User: The target is a DUF6578 domain-containing protein from Nocardiopsis.

Target sequence: MRTGTAKGTAVVWVESLRLQCCGDPFSVGAQVEWYLLPAEPGDRAWLGEILDRRTLAGITHRQEHHAGSQEPEAVAGTVRRIRVVRCRYAEVRGSAQRALRPVPESTELAEASHVHGWESSAEGAQVVGYLVDLETAD

Starting nanobody, numbered sequentially along the chain: EVQLVESGGGLVQPGRSLTLSCAASGFILDLYIFGWYRQAPGKQRELVAAIASDKSKYADSVKGRFTISRDNAKNSIYLQMNSLRPEDTALYYCAAKDAPRPSELSYWGQGTQVTVSS

Co-folded model of the target and the binder:
Amino acid sequence: MRTGTAKGTAVVWVESLRLQCCGDPFSVGAQVEWYLLPAEPGDRAWLGEILDRRTLAGITHRQEHHAGSQEPEAVAGTVRRIRVVRCRYAEVRGSAQRALRPVPESTELAEASHVHGWESSAEGAQVVGYLVDLETAD
Amino acid sequence: EVQLVESGGGLVQPGRSLTLSCAASGFILDLYIFGWYRQAPGKQRELVAAIASDKSKYADSVKGRFTISRDNAKNSIYLQMNSLRPEDTALYYCAAKDAPRPSELSYWGQGTQVTVSS
Repeated sequence: MRTGTAKGTAVVWVESLRLQCCGDPFSVGAQVEWYLLPAEPGDRAWLGEILDRRTLAGITHRQEHHAGSQEPEAVAGTVRRIRVVRCRYAEVRGSAQRALRPVPESTELAEASHVHGWESSAEGAQVVGYLVDLETAD
Repeated sequence: EVQLVESGGGLVQPGRSLTLSCAASGFILDLYIFGWYRQAPGKQRELVAAIASDKSKYADSVKGRFTISRDNAKNSIYLQMNSLRPEDTALYYCAAKDAPRPSELSYWGQGTQVTVSS
């Protein structure tokens, strides 16, 4: 499988709750070392319900946290762009337990220069995650 | 098959403490990220604390006052709330999300009301 980006470039999905629980704040221009996994068909299917086709096609990886000692090598890169992805949430109808799902038509993307995972909601839309353009040494 | 049930809310005076509990029936706690969220009337839901494995983080507005914890033996998640302020008044929800991978579903409890008023 070939990547969908030019050599030395990655567009990384960073899930908001993972940044909130476990990640460090980052800014445009900063260097990071992240564990990256290729975006899998399941990731693309979910993300495609909230992102337009052009944006989705650009996503190459997702950020992962590792608990084991046999982890993939971290990828060093410089953050070039951050887009905050917000959605409204709605209850899943007929669910036996309370489950919420992002409302597809509510998605908003906003540029940011710095994120810490605790960005405020905007007009009822909550942060779902971040799209991070990463310039890598490779 | 899974269920989150919050308890421990109530009416308290400013400066007092409350402990919220979240019974996480059917969950294997190590496989999920748990969070306590709150929503005040007319405001948007906000995350106040999150826990995964042995890490926890807090919103700036509650840092130093609130502590999230979990007890695998009781299959429960807790929020200890100290030095409560009127602005902490909200409906508090326990929520869980699958930790190993992205998911479009989040699991939520019904919420427990916390009211801080003199």

All structures and outcomes here are computed predictions, untested by experiment.

The first round is K57Y/Y107S. The binder's Lys57, in CDR2, lies against target Gln20 and Cys21 and hydrogen-bonds to the Gly23 backbone, while its Tyr107, in CDR3, touches target Gln97. For binding, is this variant an upgrade or a downgrade?

Advisor: A large predicted downgrade. The variant has no reliable modelled placement on the target, so neither mutation can be singled out. The starting design remains the parent.

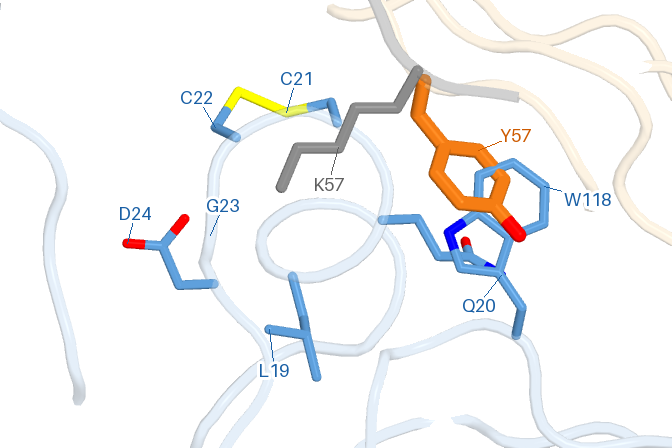
K57Y overlaid on the parent's pose near target Gln20, Cys21 and Gly23, with the old side chain gray, the new one orange and target residues blue. Here and below, any dashes link polar atoms that lie close in one sampled model; the discussion ignores those that don't recur across predictions.

User: K57R/L105W changes the same lysine along with CDR3's Leu105, which rests on target Arg101. Is that a gain, a loss or neutral?

Advisor: A predicted loss, again without a dependable pose. Keeping the positive charge at binder position 57 is apparently not enough, though the bulky tryptophan could equally be responsible.

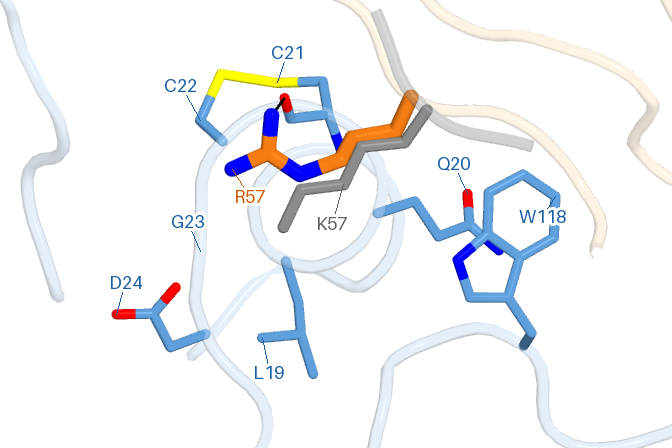
K57R beside target Gln20, Cys21 and Gly23.

User: K57L/A59I/P102W/S103E replaces binder Lys57, Ala59 on target Trp118, Pro102 on target Arg62, and Ser103, which grazes target Glu15 and Trp46. Does it favour binding or disfavour it?

Advisor: It is predicted to disfavour it strongly. With both CDR2 and CDR3 altered and no trustworthy pose, the cause stays open.

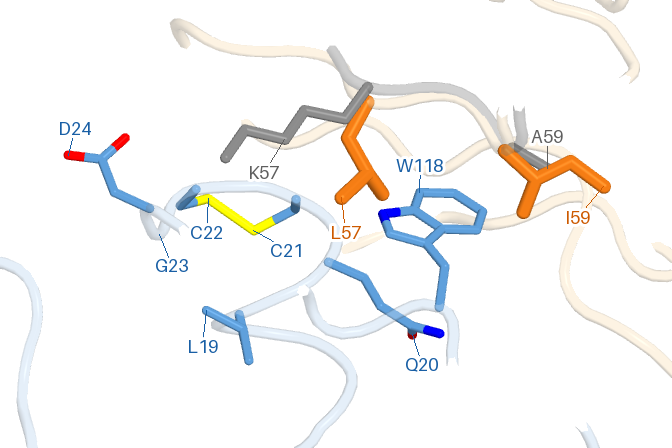
K57L and A59I overlaid on the parent's pose near target Gln20, Cys21 and Trp118.

User: I33Q changes a CDR1 isoleucine nestled against target Leu17, Arg18 and Cys21. Upgrade or downgrade?

Advisor: A steep computed downgrade, with no convincing bound arrangement. This patch probably needs a nonpolar partner, and glutamine's amide would be costly to bury.

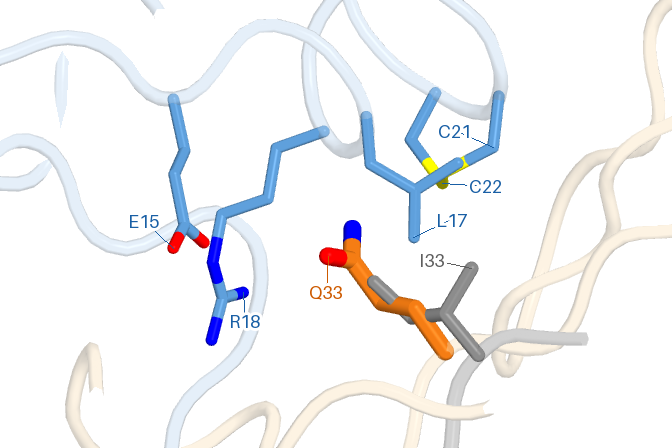
I33Q among target Leu17, Arg18 and Cys21.

User: R101H replaces the binder's Arg101, in CDR3, which only brushes target Arg18 and Arg62. Gain, loss or neutral?

Advisor: Neutral, as predicted, so the parent stays. Histidine brushes the same residues, suggesting that neither side chain contributes much in this setting.

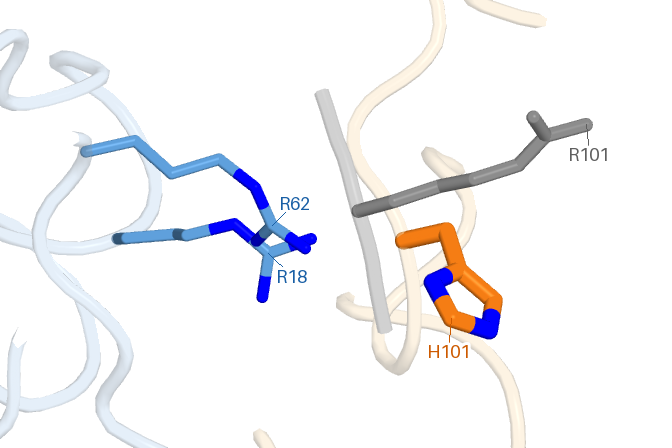
R101H near target Arg18 and Arg62.

User: S56R/K57Y changes binder Ser56, at the fringe of target Cys21, and Lys57, with its bond to target Gly23. Does it favour binding or disfavour it?

Advisor: It strongly disfavours predicted binding, and no clear pose emerges. Both Tyr57 variants fare badly, which casts suspicion on the large ring without isolating it.

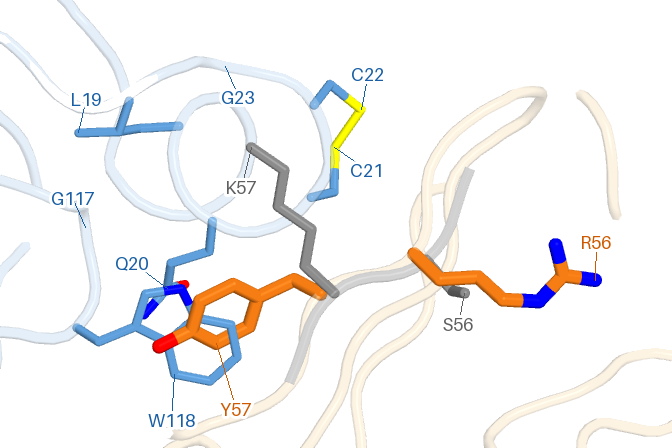
S56R/K57Y overlaid on the parent's pose near target Gln20, Cys21 and Trp118.

User: Y58F removes the hydroxyl from a CDR2 tyrosine that hardly reaches target Trp118. Upgrade or downgrade?

Advisor: Neither; a predicted sideways move. Phenylalanine is just as peripheral, so the hydroxyl seems dispensable. Elsewhere, binder Tyr107 meets target Ala99 while binder Leu105 leaves target Arg101. The parent is unchanged.

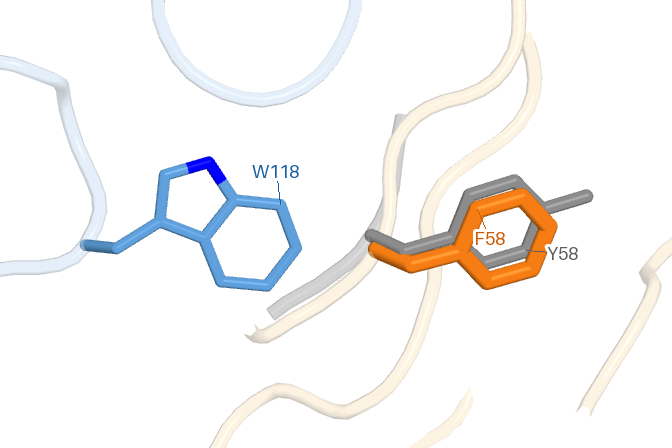
Y58F beside target Trp118.

User: K97F replaces a CDR3 lysine that lies against target Glu15 and Leu17 and forms a salt bridge with the glutamate. Gain, loss or neutral?

Advisor: A large predicted gain, and the new parent. Phe97 gives up the salt bridge but stays on target Leu17, where a hydrophobic ring is probably easier to bury than a charge. The loop's other contacts shift too: binder Arg101 pairs with target Asp43 and leans on Trp46, and binder Pro102 trades target Arg62 for Glu15.

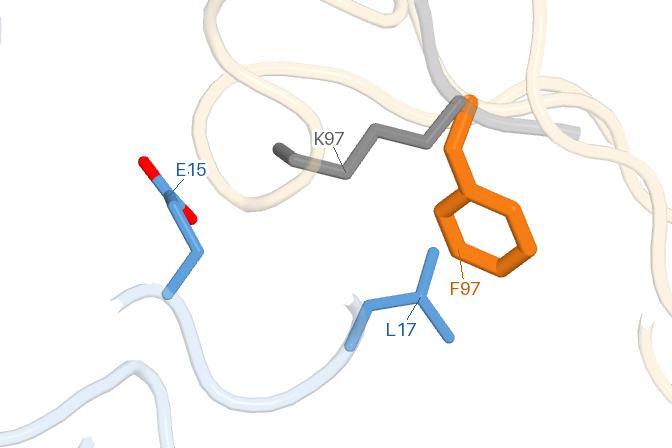
K97F beside target Glu15 and Leu17.

User: L105Y/S106A changes binder Leu105, on target Arg101, and binder Ser106, whose backbone bonds to that of target Leu100. Does it favour binding or disfavour it?

Advisor: It is computed to disfavour it. Both contacts survive, so they do not explain the drop. Binder Glu104 comes close to target Glu49, which may add repulsion.

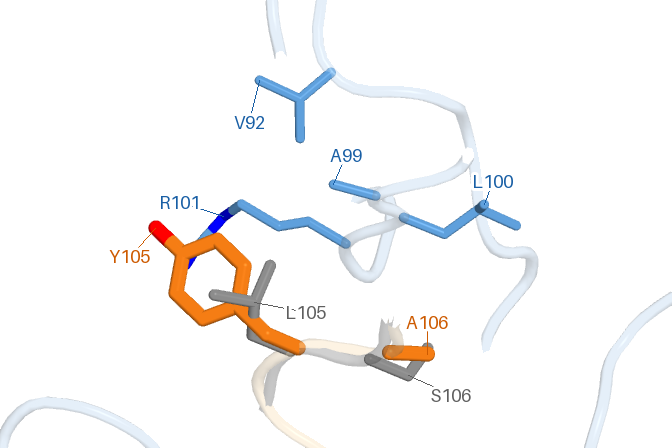
L105Y/S106A near target Ala99, Leu100 and Arg101.

User: K55G/P100R replaces CDR2's Lys55, resting on target Cys22, and CDR3's Pro100, which skims target Glu15 and Arg18. Upgrade or downgrade?

Advisor: A predicted upgrade, and both mutations join the parent. Gly55 makes only faint contact with target Cys21 and Cys22, while Arg100 forms a salt bridge with target Glu40 despite the like-charged Arg62 nearby. The new bridge, the removal of lysine, or both could be helping.

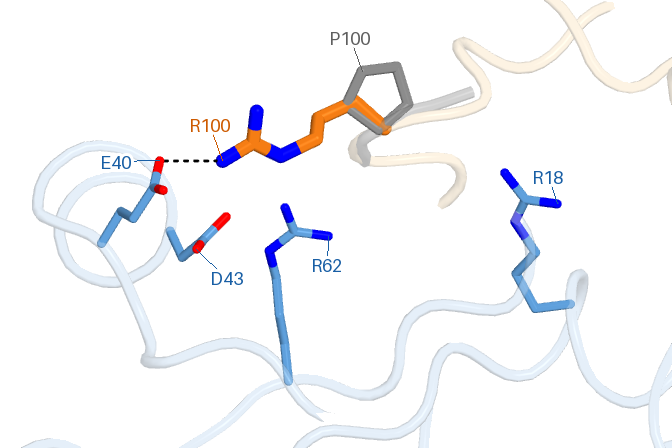
P100R near target Glu40 and Arg62.

User: S56I/R101V/E104I/L105E changes the binder's peripheral Ser56 and three CDR3 residues. Its Arg101 pairs with target Asp43 and touches Gly42 and Trp46, its Glu104 touches that tryptophan too, and its Leu105 meets target Arg101. Gain, loss or neutral?

Advisor: A heavy predicted loss. Ile56 stays peripheral, Val101 and Ile104 contact target Trp46, Ile104 adds target Ile50, and Glu105 forms a salt bridge with target Arg101. Losing the link to target Asp43 may outweigh these additions, and binder Ala50 and Ser103 also lose packing.

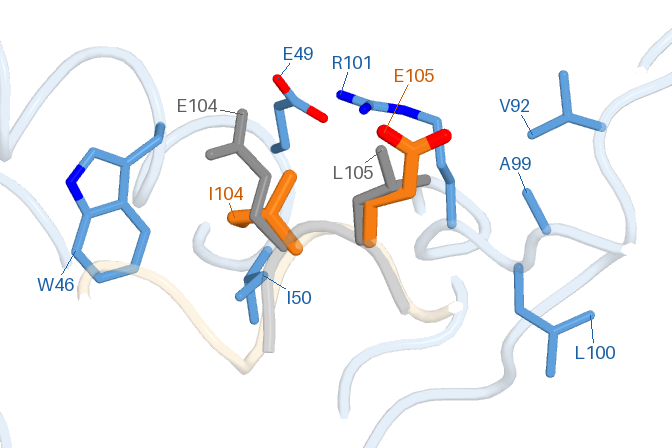
E104I and L105E near target Trp46, Ile50 and Arg101.

User: S56R/K57N/R101Y/S103G revisits binder Ser56 and Arg101. It also replaces Lys57, lying along target Gln20 to Gly23, and Ser103, which hydrogen-bonds to target Glu15, Tyr89 and Val128 and touches Trp46. Does it favour binding or disfavour it?

Advisor: It favours predicted binding, and all four mutations enter the parent. Arg56 remains marginal. Asn57 bonds to the backbone of target Gln20 and touches Cys21. Tyr101 hydrogen-bonds to both side chain and backbone of target Asp43 while lying on Trp46. Gly103 keeps the backbone bonds to target Glu15 and Tyr89. Tyrosine's ring and hydroxyl plausibly suit that aromatic and acidic patch, but the credit cannot be divided.

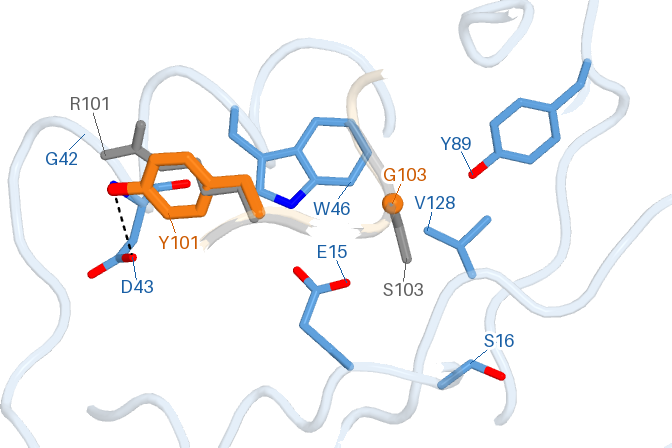
S103G and R101Y near target Glu15, Asp43, Trp46 and Tyr89.

User: G55K/S106M restores lysine at binder Gly55, which skirts target Cys21 and Cys22, and enlarges Ser106, the backbone partner of target Leu100. Upgrade or downgrade?

Advisor: A large computed downgrade. Lys55 touches target Cys22, and Met106 keeps the backbone bond while reaching target Tyr89. However, binder Asp54 loses the parent's salt bridge with target Arg18. That loss, or crowding by methionine, may outweigh the extra packing.

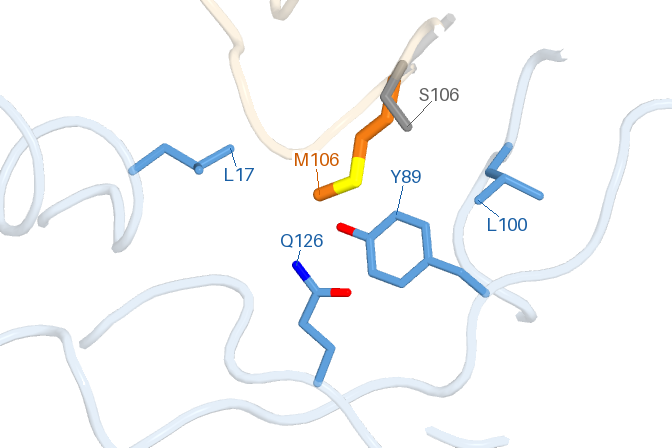
S106M near target Tyr89 and Leu100.

User: S53R/F97P/R100I/Y101G changes binder Ser53, which has no lasting contact, plus Phe97, Arg100 and Tyr101, the respective partners of target Leu17, Glu40 and Asp43. Gain, loss or neutral?

Advisor: A large predicted loss. Pro97 still meets target Leu17, but Arg53 only grazes target Ala67 and Gly68, and Ile100 and Gly101 scarcely reach target Trp46. Stripping CDR3 of those polar links probably hurts, and proline and glycine may also disturb the loop.

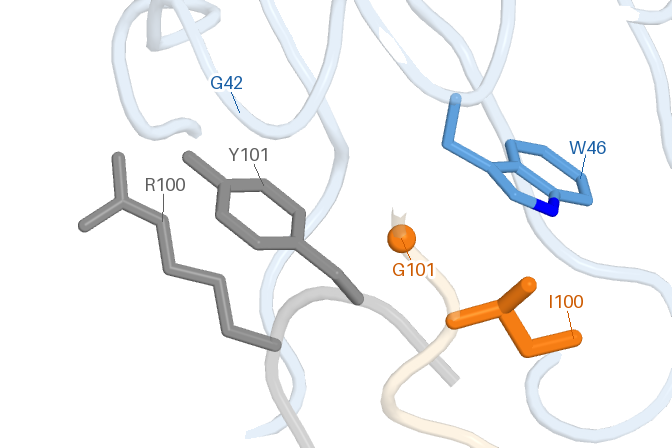
Y101G and R100I near target Gly42 and Trp46, with the parent overlaid on the variant's pose.

User: D54S/R100E/Y101L/E104Y replaces binder Asp54, Arg100 and Glu104, salt-bridged respectively to target Arg18, Glu40 and Arg101, along with Tyr101, bonded to target Asp43. Does it favour binding or disfavour it?

Advisor: It is expected to disfavour it. Ser54 and Leu101 make only glancing contacts. Glu100 bonds to target His66 but sits near the like-charged Glu64, and Tyr104 lies on target Trp46 and bonds to target Arg101. These hydrogen bonds seem not to repay the lost interactions.

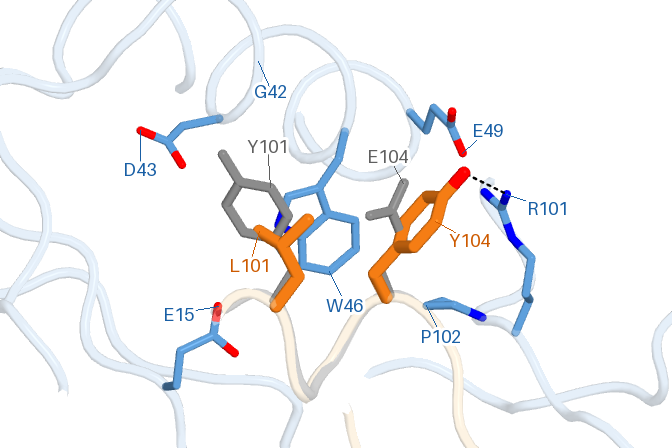
E104Y and Y101L near target Asp43, Trp46 and Arg101.

User: A52S/D54S/R100E/E104G changes the same three salt-bridging binder residues, plus Ala52, which lightly touches target Arg18, Cys21 and Cys22. Upgrade or downgrade?

Advisor: A predicted downgrade. All four new residues merely skim the target. Binder Tyr101 also loses its bond to the target Asp43 backbone, and binder Leu105 slips off target Arg101. The missing charge pairs are again a likely cause, though none is isolated.

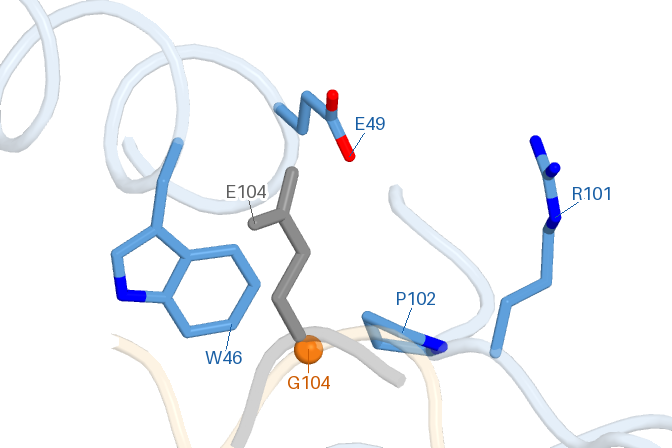
E104G near target Trp46, Glu49 and Arg101.

User: R56M replaces binder Arg56, in faint contact with target Cys21. Gain, loss or neutral?

Advisor: Neutral in the predictions, so the parent keeps arginine. Methionine only brushes target Cys21 and Cys22, suggesting that this position is too peripheral for its charge to matter much.

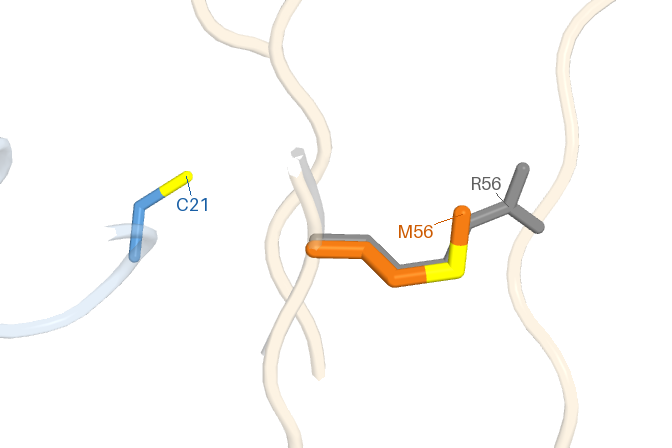
R56M beside target Cys21.

User: G55K/N57D changes binder Gly55, beside target Cys21 and Cys22, and binder Asn57, which bonds to the target Gln20 backbone. Does it favour binding or disfavour it?

Advisor: It disfavours modelled binding. Asp57 touches target Cys21 and Trp118 but loses that bond, probably because aspartate lacks asparagine's hydrogen-bond donor. Lys55 meets target Cys22, and once more binder Asp54 loses its bridge to target Arg18, hinting that the lysine interferes. Binder Tyr101 also drops a bond to target Asp43.

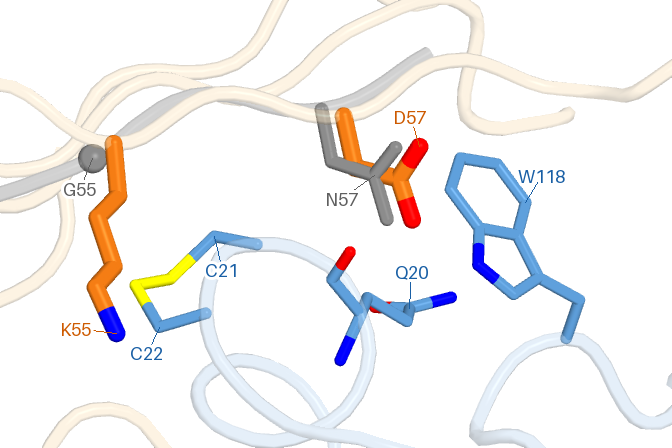
G55K/N57D near target Gln20, Cys21, Cys22 and Trp118.

User: Which design comes out best, and what does this target want from a binder?

Advisor: The best carries K55G/S56R/K57N/K97F/P100R/R101Y/S103G. It is predicted to bind far better than the start, with a confidently modelled interface.

Its sequence is: EVQLVESGGGLVQPGRSLTLSCAASGFILDLYIFGWYRQAPGKQRELVAAIASDGRNYADSVKGRFTISRDNAKNSIYLQMNSLRPEDTALYYCAAFDARYPGELSYWGQGTQVTVSS

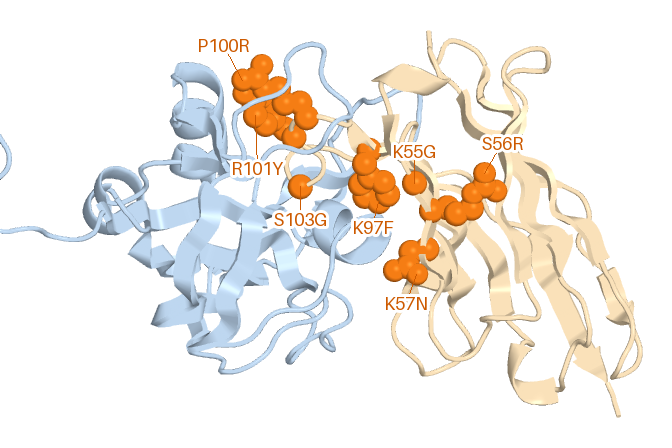
The final complex, with the target pale blue, the binder pale orange and side chains that differ from the start as orange spheres.

The predictions favour hydrophobic side chains against target Leu17, supplied by binder Ile33 and Phe97. This is the firmest lesson, since single mutations support both.

Around that patch, on evidence from combined mutations, they favour matched polar partners: binder Asp54 for target Arg18, binder Arg100 for target Glu40, binder Glu104 for target Arg101, and binder Asn57 for the target Gln20 backbone. Binder position 101 seems best served by a side chain that bonds to target Asp43 while covering Trp46, as tyrosine does. Backbone hydrogen bonds from binder Gly103, Ser106 and Trp108, and packing of binder Leu47 and Ala59 on target Trp118, extend the interface. Binder positions 56 and 58 tolerate the single swaps tried.

The predictions argue against glutamine at binder position 33 and lysine at 97 and, less certainly, against lysine at 55, tyrosine or aspartate at 57, and giving up the surrounding charge pairs and hydrogen bonds for extra packing.